Minibinder edits against a Pseudomonadota helix-turn-helix transcriptional regulator

The target is a helix-turn-helix transcriptional regulator from Pseudomonadota, possibly a single domain of it.

Target sequence: MPKQNLDELTEFGKRLSALRKQAGYTQTELATELGISQRMISYYEAHTEHPPAGLLPHLANLLGVTADELLGITPLKKTRQTDSRLLRRMQQIEKLDSSKKRQVLQMIDTIIEHAQLTQQTTEGGNPHANA

Starting binder sequence: SSEEKEELREKLKELRRLVSRYFRLLKSGEIKPDSPEGRELQRQIFELAKELAKDPEIQEAAKKKGFVKFTEEDAEEDPIGLALYLLDAAEAIE

This is the structural model for those sequences.
């Protein structure tokens, strides 16, 4: 397949490409998750101004945005962009076998518990400190 | 059969020709997706792609590649996407 002219990306295509990269997908990886070809992703990034409706829900879900945000009707929120990287990692964790998944969840629990104890100590101290 | 295989290859060639023409005309600015000429070319692509999407060999090739099934409604909305889907699936057949 001939190489697409990147200087001619549509506004939708630029948005799709940016969201895909931010979520950590190559075109091939995103295509695999959607069950379509890499060439179709390339086509949507280069030549479309509106994605096919049938793919919208799954695409928006994989990228961690609403369909309106993907279509450019609603502006992207900054916290959603951070959430898309977290979402991708959560999806990767879901694909691990049960033993590794449990191990990762235990590590997350430990880190969150430690962070809560550190925050509690930093934010105001114990009212009964030295009592 | 050999005759059925050759008919399939001829249809795939025609689909590739129509798709290539569509992109060539878009790039030159001679058509837009929503122009009368663009819509007519998409209609031609849709009719051929719809026929090819029913072919059991192409369906099996698409399944082996992990492609989701494309519905007729998807094809109507996205004839170009369906055509690319079919041509990529058919690479394993050719």
């Amino acid at each position: 397949m001939p190489k697409q002219n990147l200087d001619e990306l549509t506004e939708f295509g630029k948005r799709l490409s940016a969201l895909r990269k931010q979520a950590g997908y190559t075109q091939t990886e995103l295509a695999t998750e959607l069950g379509i070809s890499q060439r179709m992703i390339s086509y949507y990034e280069a030549h479309t101004e509106h994605p096919p409706a049938g793919l919208l829900p799954h695409l928006a879900n994989l990228l961690g945005v609403t369909a309106d945000e993907l279509l450019g009707i609603t502006p992207l929120k900054k916290t959603r962009q951070t959430d898309s990287r977290l979402l991708r990692r959560m999806q990767q964790i879901e694909k691990l076998d049960s033993s590794k998944k449990r191990q990762v969840l235990q590590m997350i629990d430990t880190i969150i518990e430690h962070a809560q104890l550190t925050q509690q100590t930093t934010e105001g101290g114990n009212p009964h400190a030295n009592a | 059969s050999s005759e059925e295989k050759e008919e399939l290859r001829e249809k795939l060639k025609e689909l590739r020709r129509l798709v290539s023409r569509y992109f060539r005309l878009l790039k030159s600015g001679e058509i837009k997706p929503d122009s009368p000429e663009g819509r007519e070319l998409q209609r031609q692509i849709f009719e051929l792609a719809k026929e090819l999407a029913k072919d059991p060999e192409i369906q099996e090739a698409a399944k082996k590649k992990g492609f989701v099934k494309f519905t007729e409604e998807d094809a109507e909305e996205d004839p170009i996407g369906l055509a690319l889907y079919l041509l990529d699936a058919a690479e394993a057949i050719e």

All structures here are computed, and the effects on binding are estimates that no experiment has tested.

The first step makes the edit p.Phe23Val in helix 1 of the binder, where the phenylalanine rests against the target's Tyr43 and His47. The predicted verdict for binding is impairment. Valine only grazes His47, and the binder's Asp88 loses its hydrogen bond to target Ser37. The short side chain probably cannot reach across to both target rings. The starting design remains the baseline, the best design so far, on which each step builds.

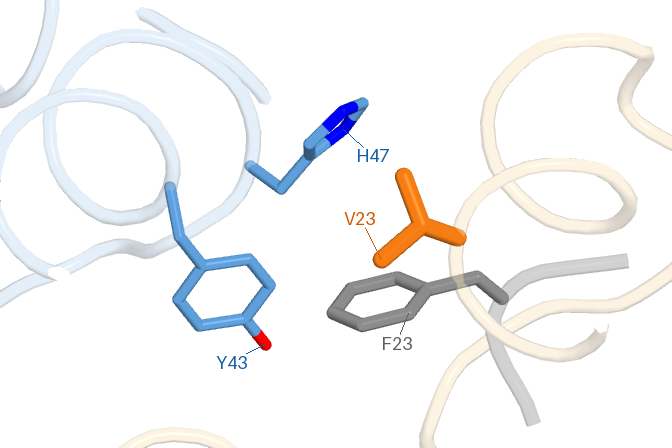
The p.Phe23Val edit beside target Tyr43 and His47, with the old side chain in gray, the new one in orange and target residues in blue. Each close-up shows one of several predicted models, with close polar atoms joined by dashes; the text goes by what most predictions agree on, which may be fewer bonds.

Next is p.Leu87Lys, in binder helix 5, where the leucine just brushes target Arg39. With this edit in place, the binder is predicted to bind far worse, and it is discarded. No reliable bound arrangement emerges. So light a contact explains little, though lysine may be repelled by the arginine, or the leucine may support the binder's own fold.

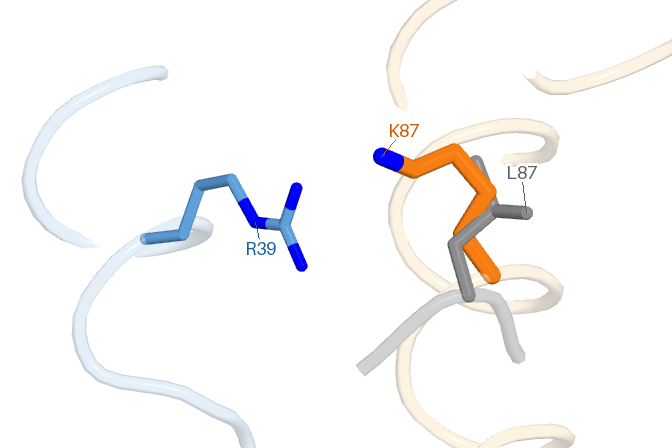
The p.Leu87Lys edit near target Arg39.

In p.Phe23Lys/p.Val68Ile, the ring against target Tyr43 and His47 changes along with a binder loop valine that lies against target Gly35 and shares a backbone-to-backbone hydrogen bond with it. The computed effect on binding is strongly negative, and neither edit is kept. The model cannot place the binder with confidence. Losing the ring at 23 is a plausible cause, given the first step, but the extra bulk at 68 could also contribute.

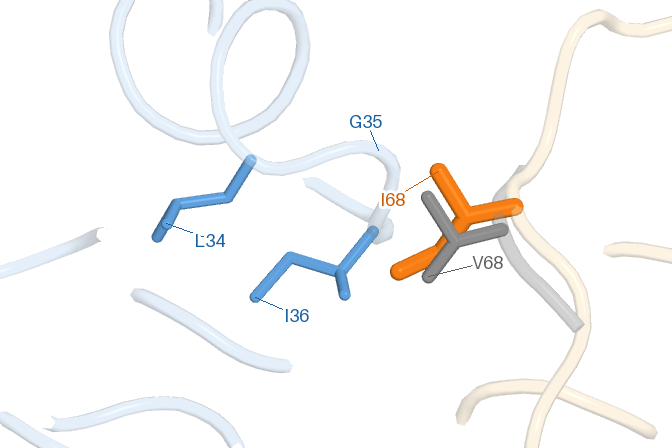
The p.Val68Ile edit overlaid on the baseline pose, with target Leu34, Gly35 and Ile36.

The step p.Ile80Val/p.Leu84Lys alters binder helix 5, where Ile80 touches target Tyr43 and Leu84 nestles among target Arg39, Met40 and Tyr43. This binder is expected to underperform the baseline by a wide margin and is dropped. Its position on the target is uncertain. Lysine would bring positive charge into a largely nonpolar contact beside an arginine, while valine shortens the reach to Tyr43; their shares cannot be separated.

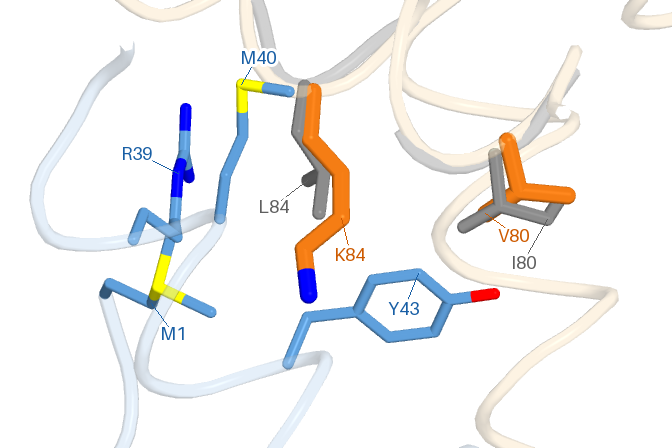
The p.Ile80Val/p.Leu84Lys edits overlaid on the baseline pose, with target Met1, Arg39, Met40 and Tyr43.

Two binder loop residues change in p.Phe67Asp/p.Asp78Gln. Phe67 covers the target loop of Gly35, Ile36 and Ser37, while Asp78 hydrogen-bonds to target Tyr44 and touches Pro52. If these edits are introduced, the predicted verdict is impairment, so the baseline stands. The binder docks differently, with Asp67 making no lasting contact and Gln78 lying against target Thr66. Giving up both a broad ring and a hydrogen-bonding carboxylate may leave too little to hold the original orientation.

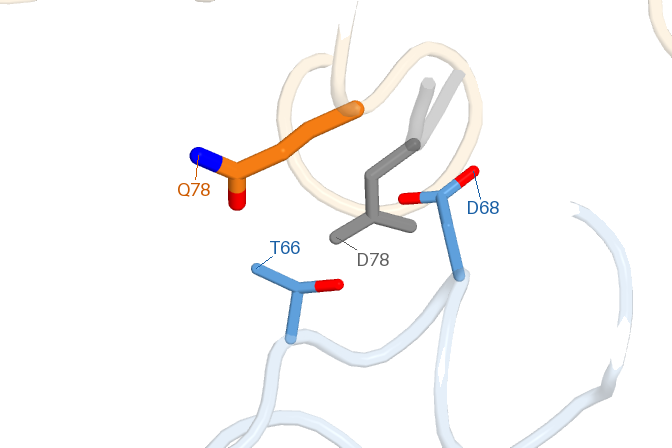
The p.Asp78Gln edit with the baseline binder overlaid on the variant's pose, showing target Thr66 and Asp68.

The step p.Phe23Pro/p.Ile80Pro replaces a residue in each of binder helices 1 and 5. Both touch target Tyr43, and Phe23 also meets His47. With the prolines in place, the modeled binder binds much worse, and they are set aside. No dependable complex is found. Proline lacks the backbone NH that helices use for hydrogen bonding, so these edits may distort the helices as well as remove packing.

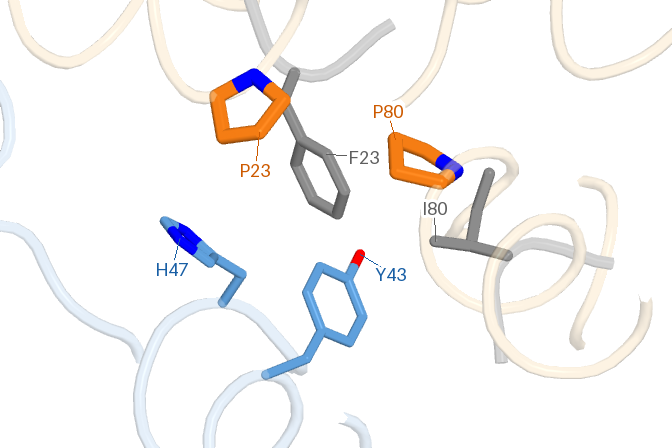
The p.Phe23Pro/p.Ile80Pro edits beside target Tyr43 and His47.

In p.Glu77Trp/p.Asp88Glu, two acidic binder residues change. Glu77, in helix 4, leans on target Pro52 and hydrogen-bonds to the backbone of Ala53. Asp88, in helix 5, touches and hydrogen-bonds to target Ser37 and forms a salt bridge with Arg39. The predicted effect is sharply negative, and the pair is rejected. The docking is too uncertain to give contacts. Tryptophan may be too bulky, or glutamate, despite keeping the charge, may be too long to engage both serine and arginine.

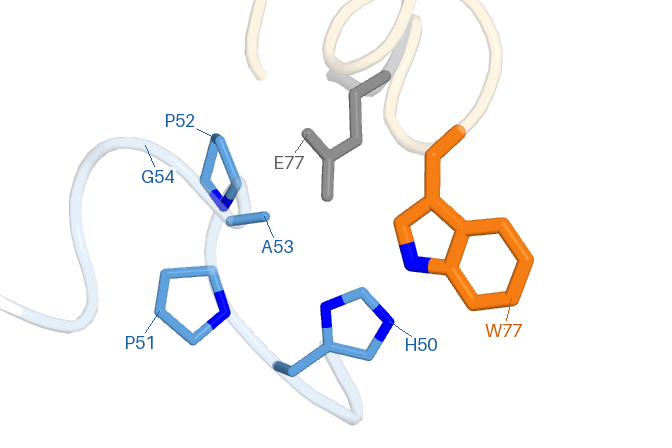
The p.Glu77Trp edit beside target His50, Pro51, Pro52, Ala53 and Gly54.

Next, p.Val68Ser/p.Asp78Leu changes the binder valine paired with target Gly35 and the aspartate that meets target Tyr44 and Pro52. This binder is computed to fall far short of the baseline, which is retained. It finds no convincing placement. Serine offers less nonpolar surface than valine, and leucine cannot accept the tyrosine's hydrogen bond, so either edit could be responsible.

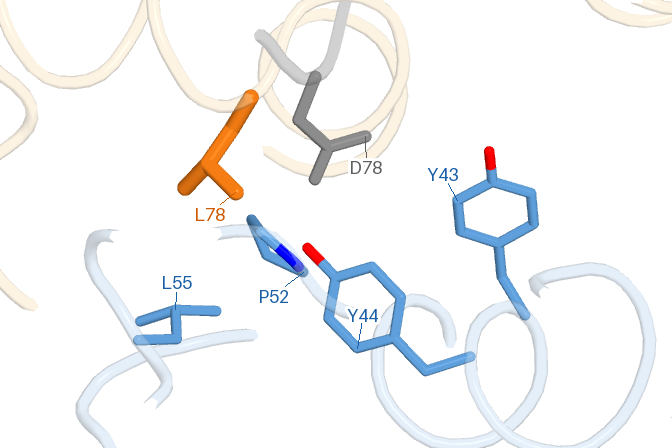
The p.Asp78Leu edit overlaid on the baseline pose, with target Tyr43, Tyr44, Pro52 and Leu55.

The single edit p.Glu77Val removes the binder glutamate that reaches target Pro52 and the Ala53 backbone. The predicted verdict is essentially no change, and it is not adopted. Val77 has no stable target contact, and the binder shifts. Its Asp74 now hydrogen-bonds to the Ala53 backbone, while its Asp78 leaves target Tyr44 and Pro52 to rest on Tyr43. Glu77 appears dispensable here, perhaps because a neighboring carboxylate can take over.

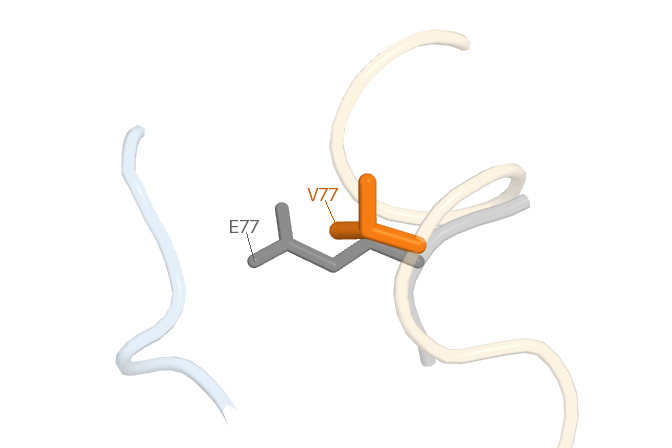
The p.Glu77Val edit with the baseline binder overlaid on the variant's pose, and no target residue near enough to draw.

The step p.Leu41Ile/p.Phe67Tyr combines a residue in binder helix 2 that has no regular contact with the target and the loop ring covering target Gly35, Ile36 and Ser37. With both edits in place, the binder is predicted to bind better, and it becomes the baseline. Ile41 stays off the interface, and Tyr67 covers the same residues as before, so the contacts do not explain the gain. Tyrosine's hydroxyl may suit a partly exposed loop, or isoleucine may adjust internal packing; neither edit can be credited alone.

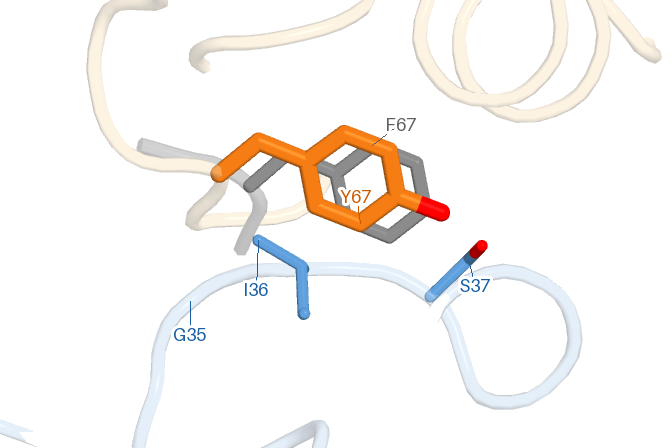
The p.Phe67Tyr edit against target Gly35, Ile36 and Ser37.

On this baseline comes p.Glu77Leu/p.Tyr85Arg. The binder's Glu77 now touches target His50 as well as Pro52 and still bonds to the Ala53 backbone, while Tyr85, in helix 5, lies against target Met40. The modeled effect is strongly negative, and both edits are discarded. No trustworthy pose results. Since valine was tolerated at 77, suspicion leans toward arginine, which replaces a good partner for methionine with a positive charge, though leucine is not tested alone.

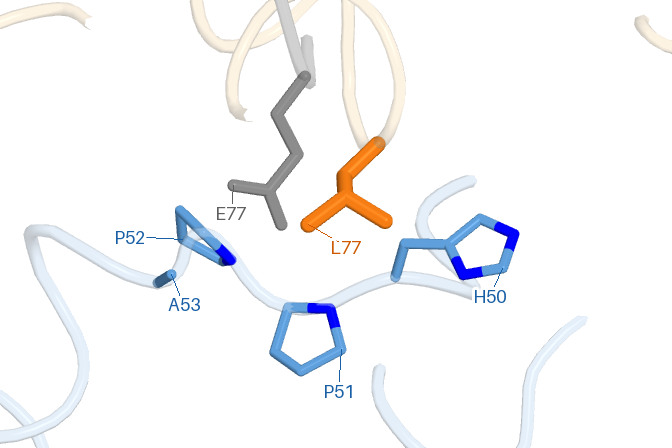
The p.Glu77Leu edit beside target His50, Pro51, Pro52 and Ala53.

The edit p.Val68Ser now appears by itself, at the binder loop position that rests on target Gly35 and bonds to its backbone. This binder is expected to underperform the baseline severely, so valine stays. The model again settles on no clear complex. Serine has the same backbone groups, which suggests that the side chain matters too: branched, nonpolar valine may both pack against the target and hold the loop in shape for the hydrogen bond.

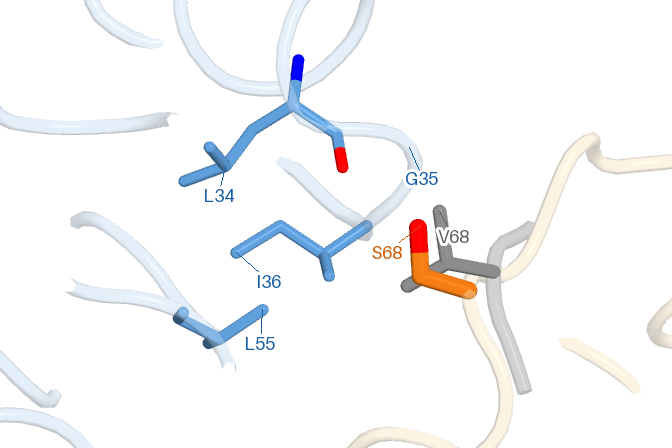
The p.Val68Ser edit overlaid on the baseline pose, with target Leu34, Gly35, Ile36 and Leu55.

The step p.Asp74Met changes a residue in binder helix 4 that touches target Pro52 and hydrogen-bonds to the backbone of Gly54. If this edit is introduced, the predicted verdict is improvement, and it joins the baseline. Methionine gives up the hydrogen bond but lies across Pro52, Gly54 and Leu55. This patch of the target is nonpolar, and covering it with a long, flexible hydrophobic side chain is probably worth more than the aspartate's bond.

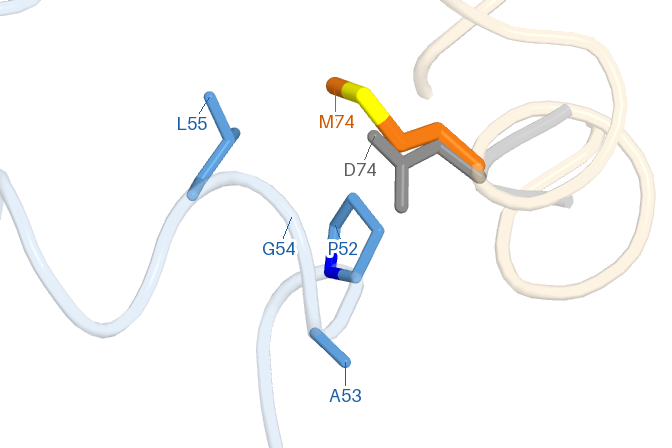
The p.Asp74Met edit against target Pro52, Ala53, Gly54 and Leu55.

In p.Leu84Asp/p.Tyr85Trp, neighbors in binder helix 5 change together. Leu84 sits among target Arg39, Met40 and Tyr43, and Tyr85 rests on Met40. With these edits in place, computed binding is far worse, and they are dropped. The binder shifts, letting Asp84 hydrogen-bond to target Ser37, form a salt bridge with Arg39 and touch Met40, while Trp85 merely skims Gly35. The binder's Tyr22 gains packing and a hydrogen bond with target Tyr43, its Phe23 trades His47 for Arg39, and its Tyr67 loses Ile36 and Ser37. The new polar bonds apparently cannot repay the disrupted packing, whichever edit causes it.

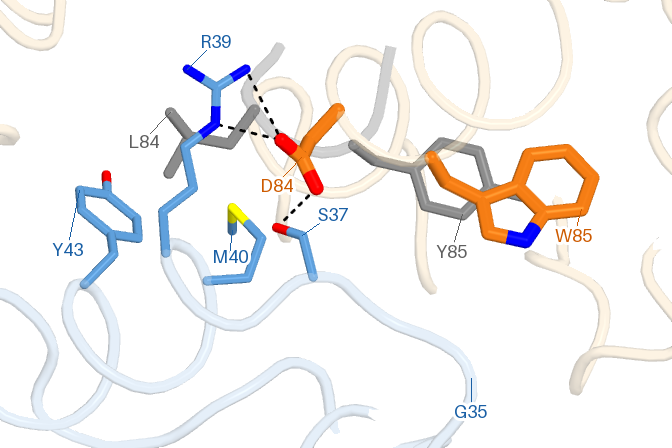
The p.Leu84Asp/p.Tyr85Trp edits with target Gly35, Ser37, Arg39, Met40 and Tyr43.

The step p.Glu77Val/p.Asp88Ser removes the binder's Glu77, which meets target Pro52 and Ala53, and its Asp88, which touches and bonds to both Ser37 and Arg39. The predicted effect is heavily negative, leaving the baseline unchanged. The binder cannot be docked reliably. Valine alone at 77 was neutral, which points to serine, too short and uncharged to replace the salt bridge. That earlier baseline, however, still had Asp74 to take over the Ala53 bond, so the valine may cost more now.

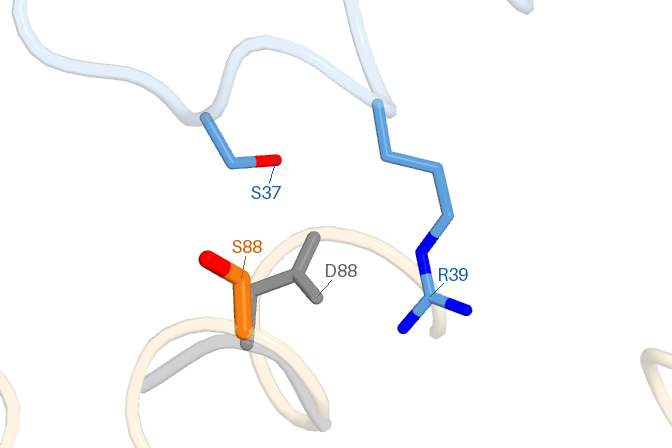
The p.Asp88Ser edit overlaid on the baseline pose, with target Ser37 and Arg39.

The edit p.Lys32Glu reverses the charge of a binder loop residue that has no persistent contact with the target. The modeled binder roughly matches the baseline, and the edit is not carried forward. Glutamate also stays clear of the target, so this position probably faces solvent, where either charge is comfortable.

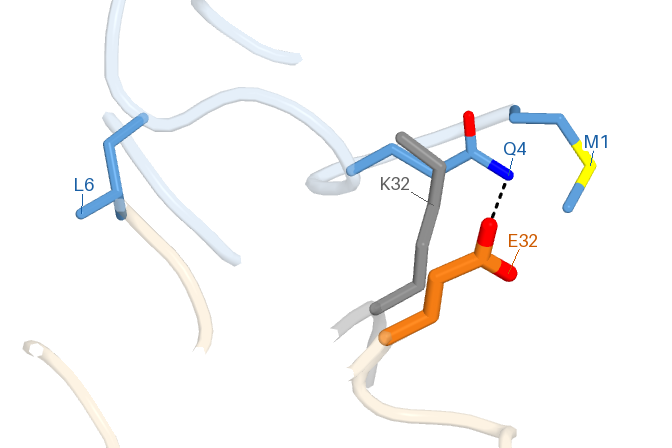
The p.Lys32Glu edit with target Met1, Gln4 and Leu6.

Next, p.Tyr67Asn replaces the binder ring spread over target Gly35, Ile36 and Ser37. The predicted verdict is severe impairment, and tyrosine is retained. Asparagine makes only glancing contact with Gly35, and the binder's Asp88 loses its hydrogen bond to Ser37 along with its packing and salt bridge with Arg39. The ring likely both covers the target loop and steadies the neighboring polar contacts, which also fits the earlier loss with aspartate at 67.

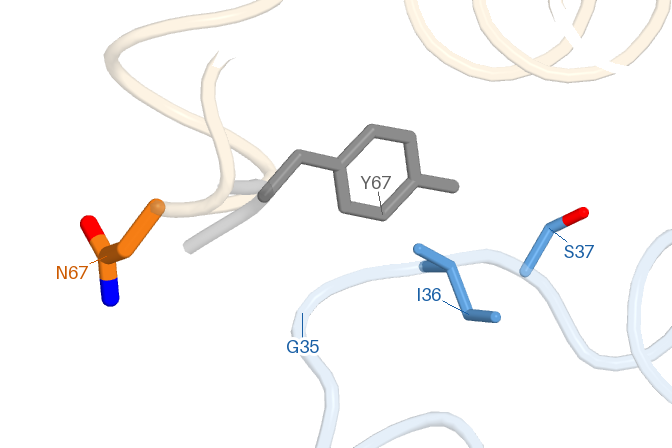
The p.Tyr67Asn edit beside target Gly35, Ile36 and Ser37.

The edit p.Lys27Ser shortens a side chain in binder helix 1 that does not consistently reach the target. With it in place, the binder is predicted to bind about the same, and the baseline stands. Serine makes no lasting contact either, suggesting that neither length nor charge here contributes much.

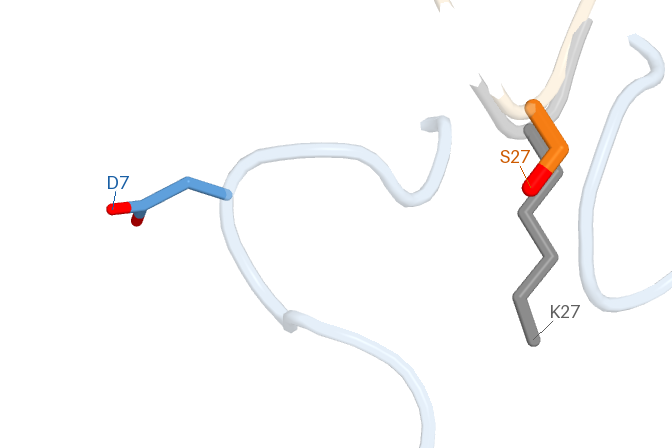
The p.Lys27Ser edit with target Asp7.

The best design overall carries p.Leu41Ile/p.Phe67Tyr/p.Asp74Met. It is predicted to bind far better than the starting design, and its interface is modeled with confidence.

Final binder sequence: SSEEKEELREKLKELRRLVSRYFRLLKSGEIKPDSPEGREIQRQIFELAKELAKDPEIQEAAKKKGYVKFTEEMAEEDPIGLALYLLDAAEAIE

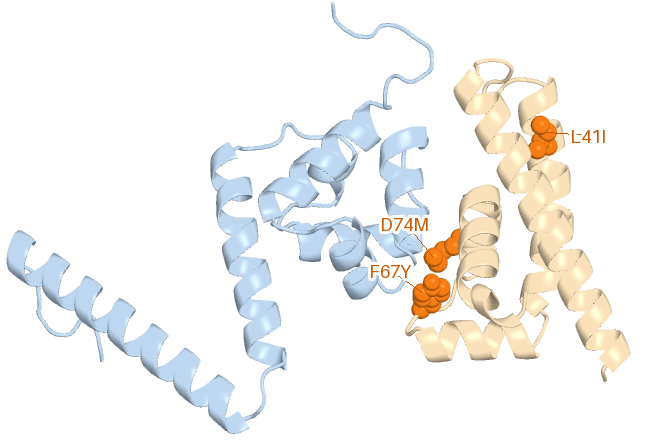
The whole final complex, with the target in pale blue, the binder in pale orange and the side chains that differ from the start as orange spheres.

Against this target, the predictions favor broad nonpolar packing supported by well-placed acidic residues. The target's Gly35 to Ser37 loop is best served by an aromatic ring at binder position 67 and valine at 68, with its backbone hydrogen bond. The patch of Pro52, Gly54 and Leu55 suits methionine at 74, and Tyr43 and His47 suit phenylalanine at 23. The binder's Ile80, Leu84 and Tyr85 cover the helical face around Met40 and Tyr43, though they are only changed in pairs, and the untested Phe70 also rests on Met40.

The favored polar contacts come from the binder's Asp88, bonded to target Ser37 and Arg39, and Asp78, which in the final model hydrogen-bonds to both Tyr43 and Tyr44; the evidence for each again comes from paired edits. Binder positions 27 and 32 look tolerant, and 77 accepts valine, at least while Asp74 is present. The predictions argue against shrinking the rings at 23 or 67, serine at 68, lysine at 87, charged residues at 84 or 85, and prolines in the contacting helices.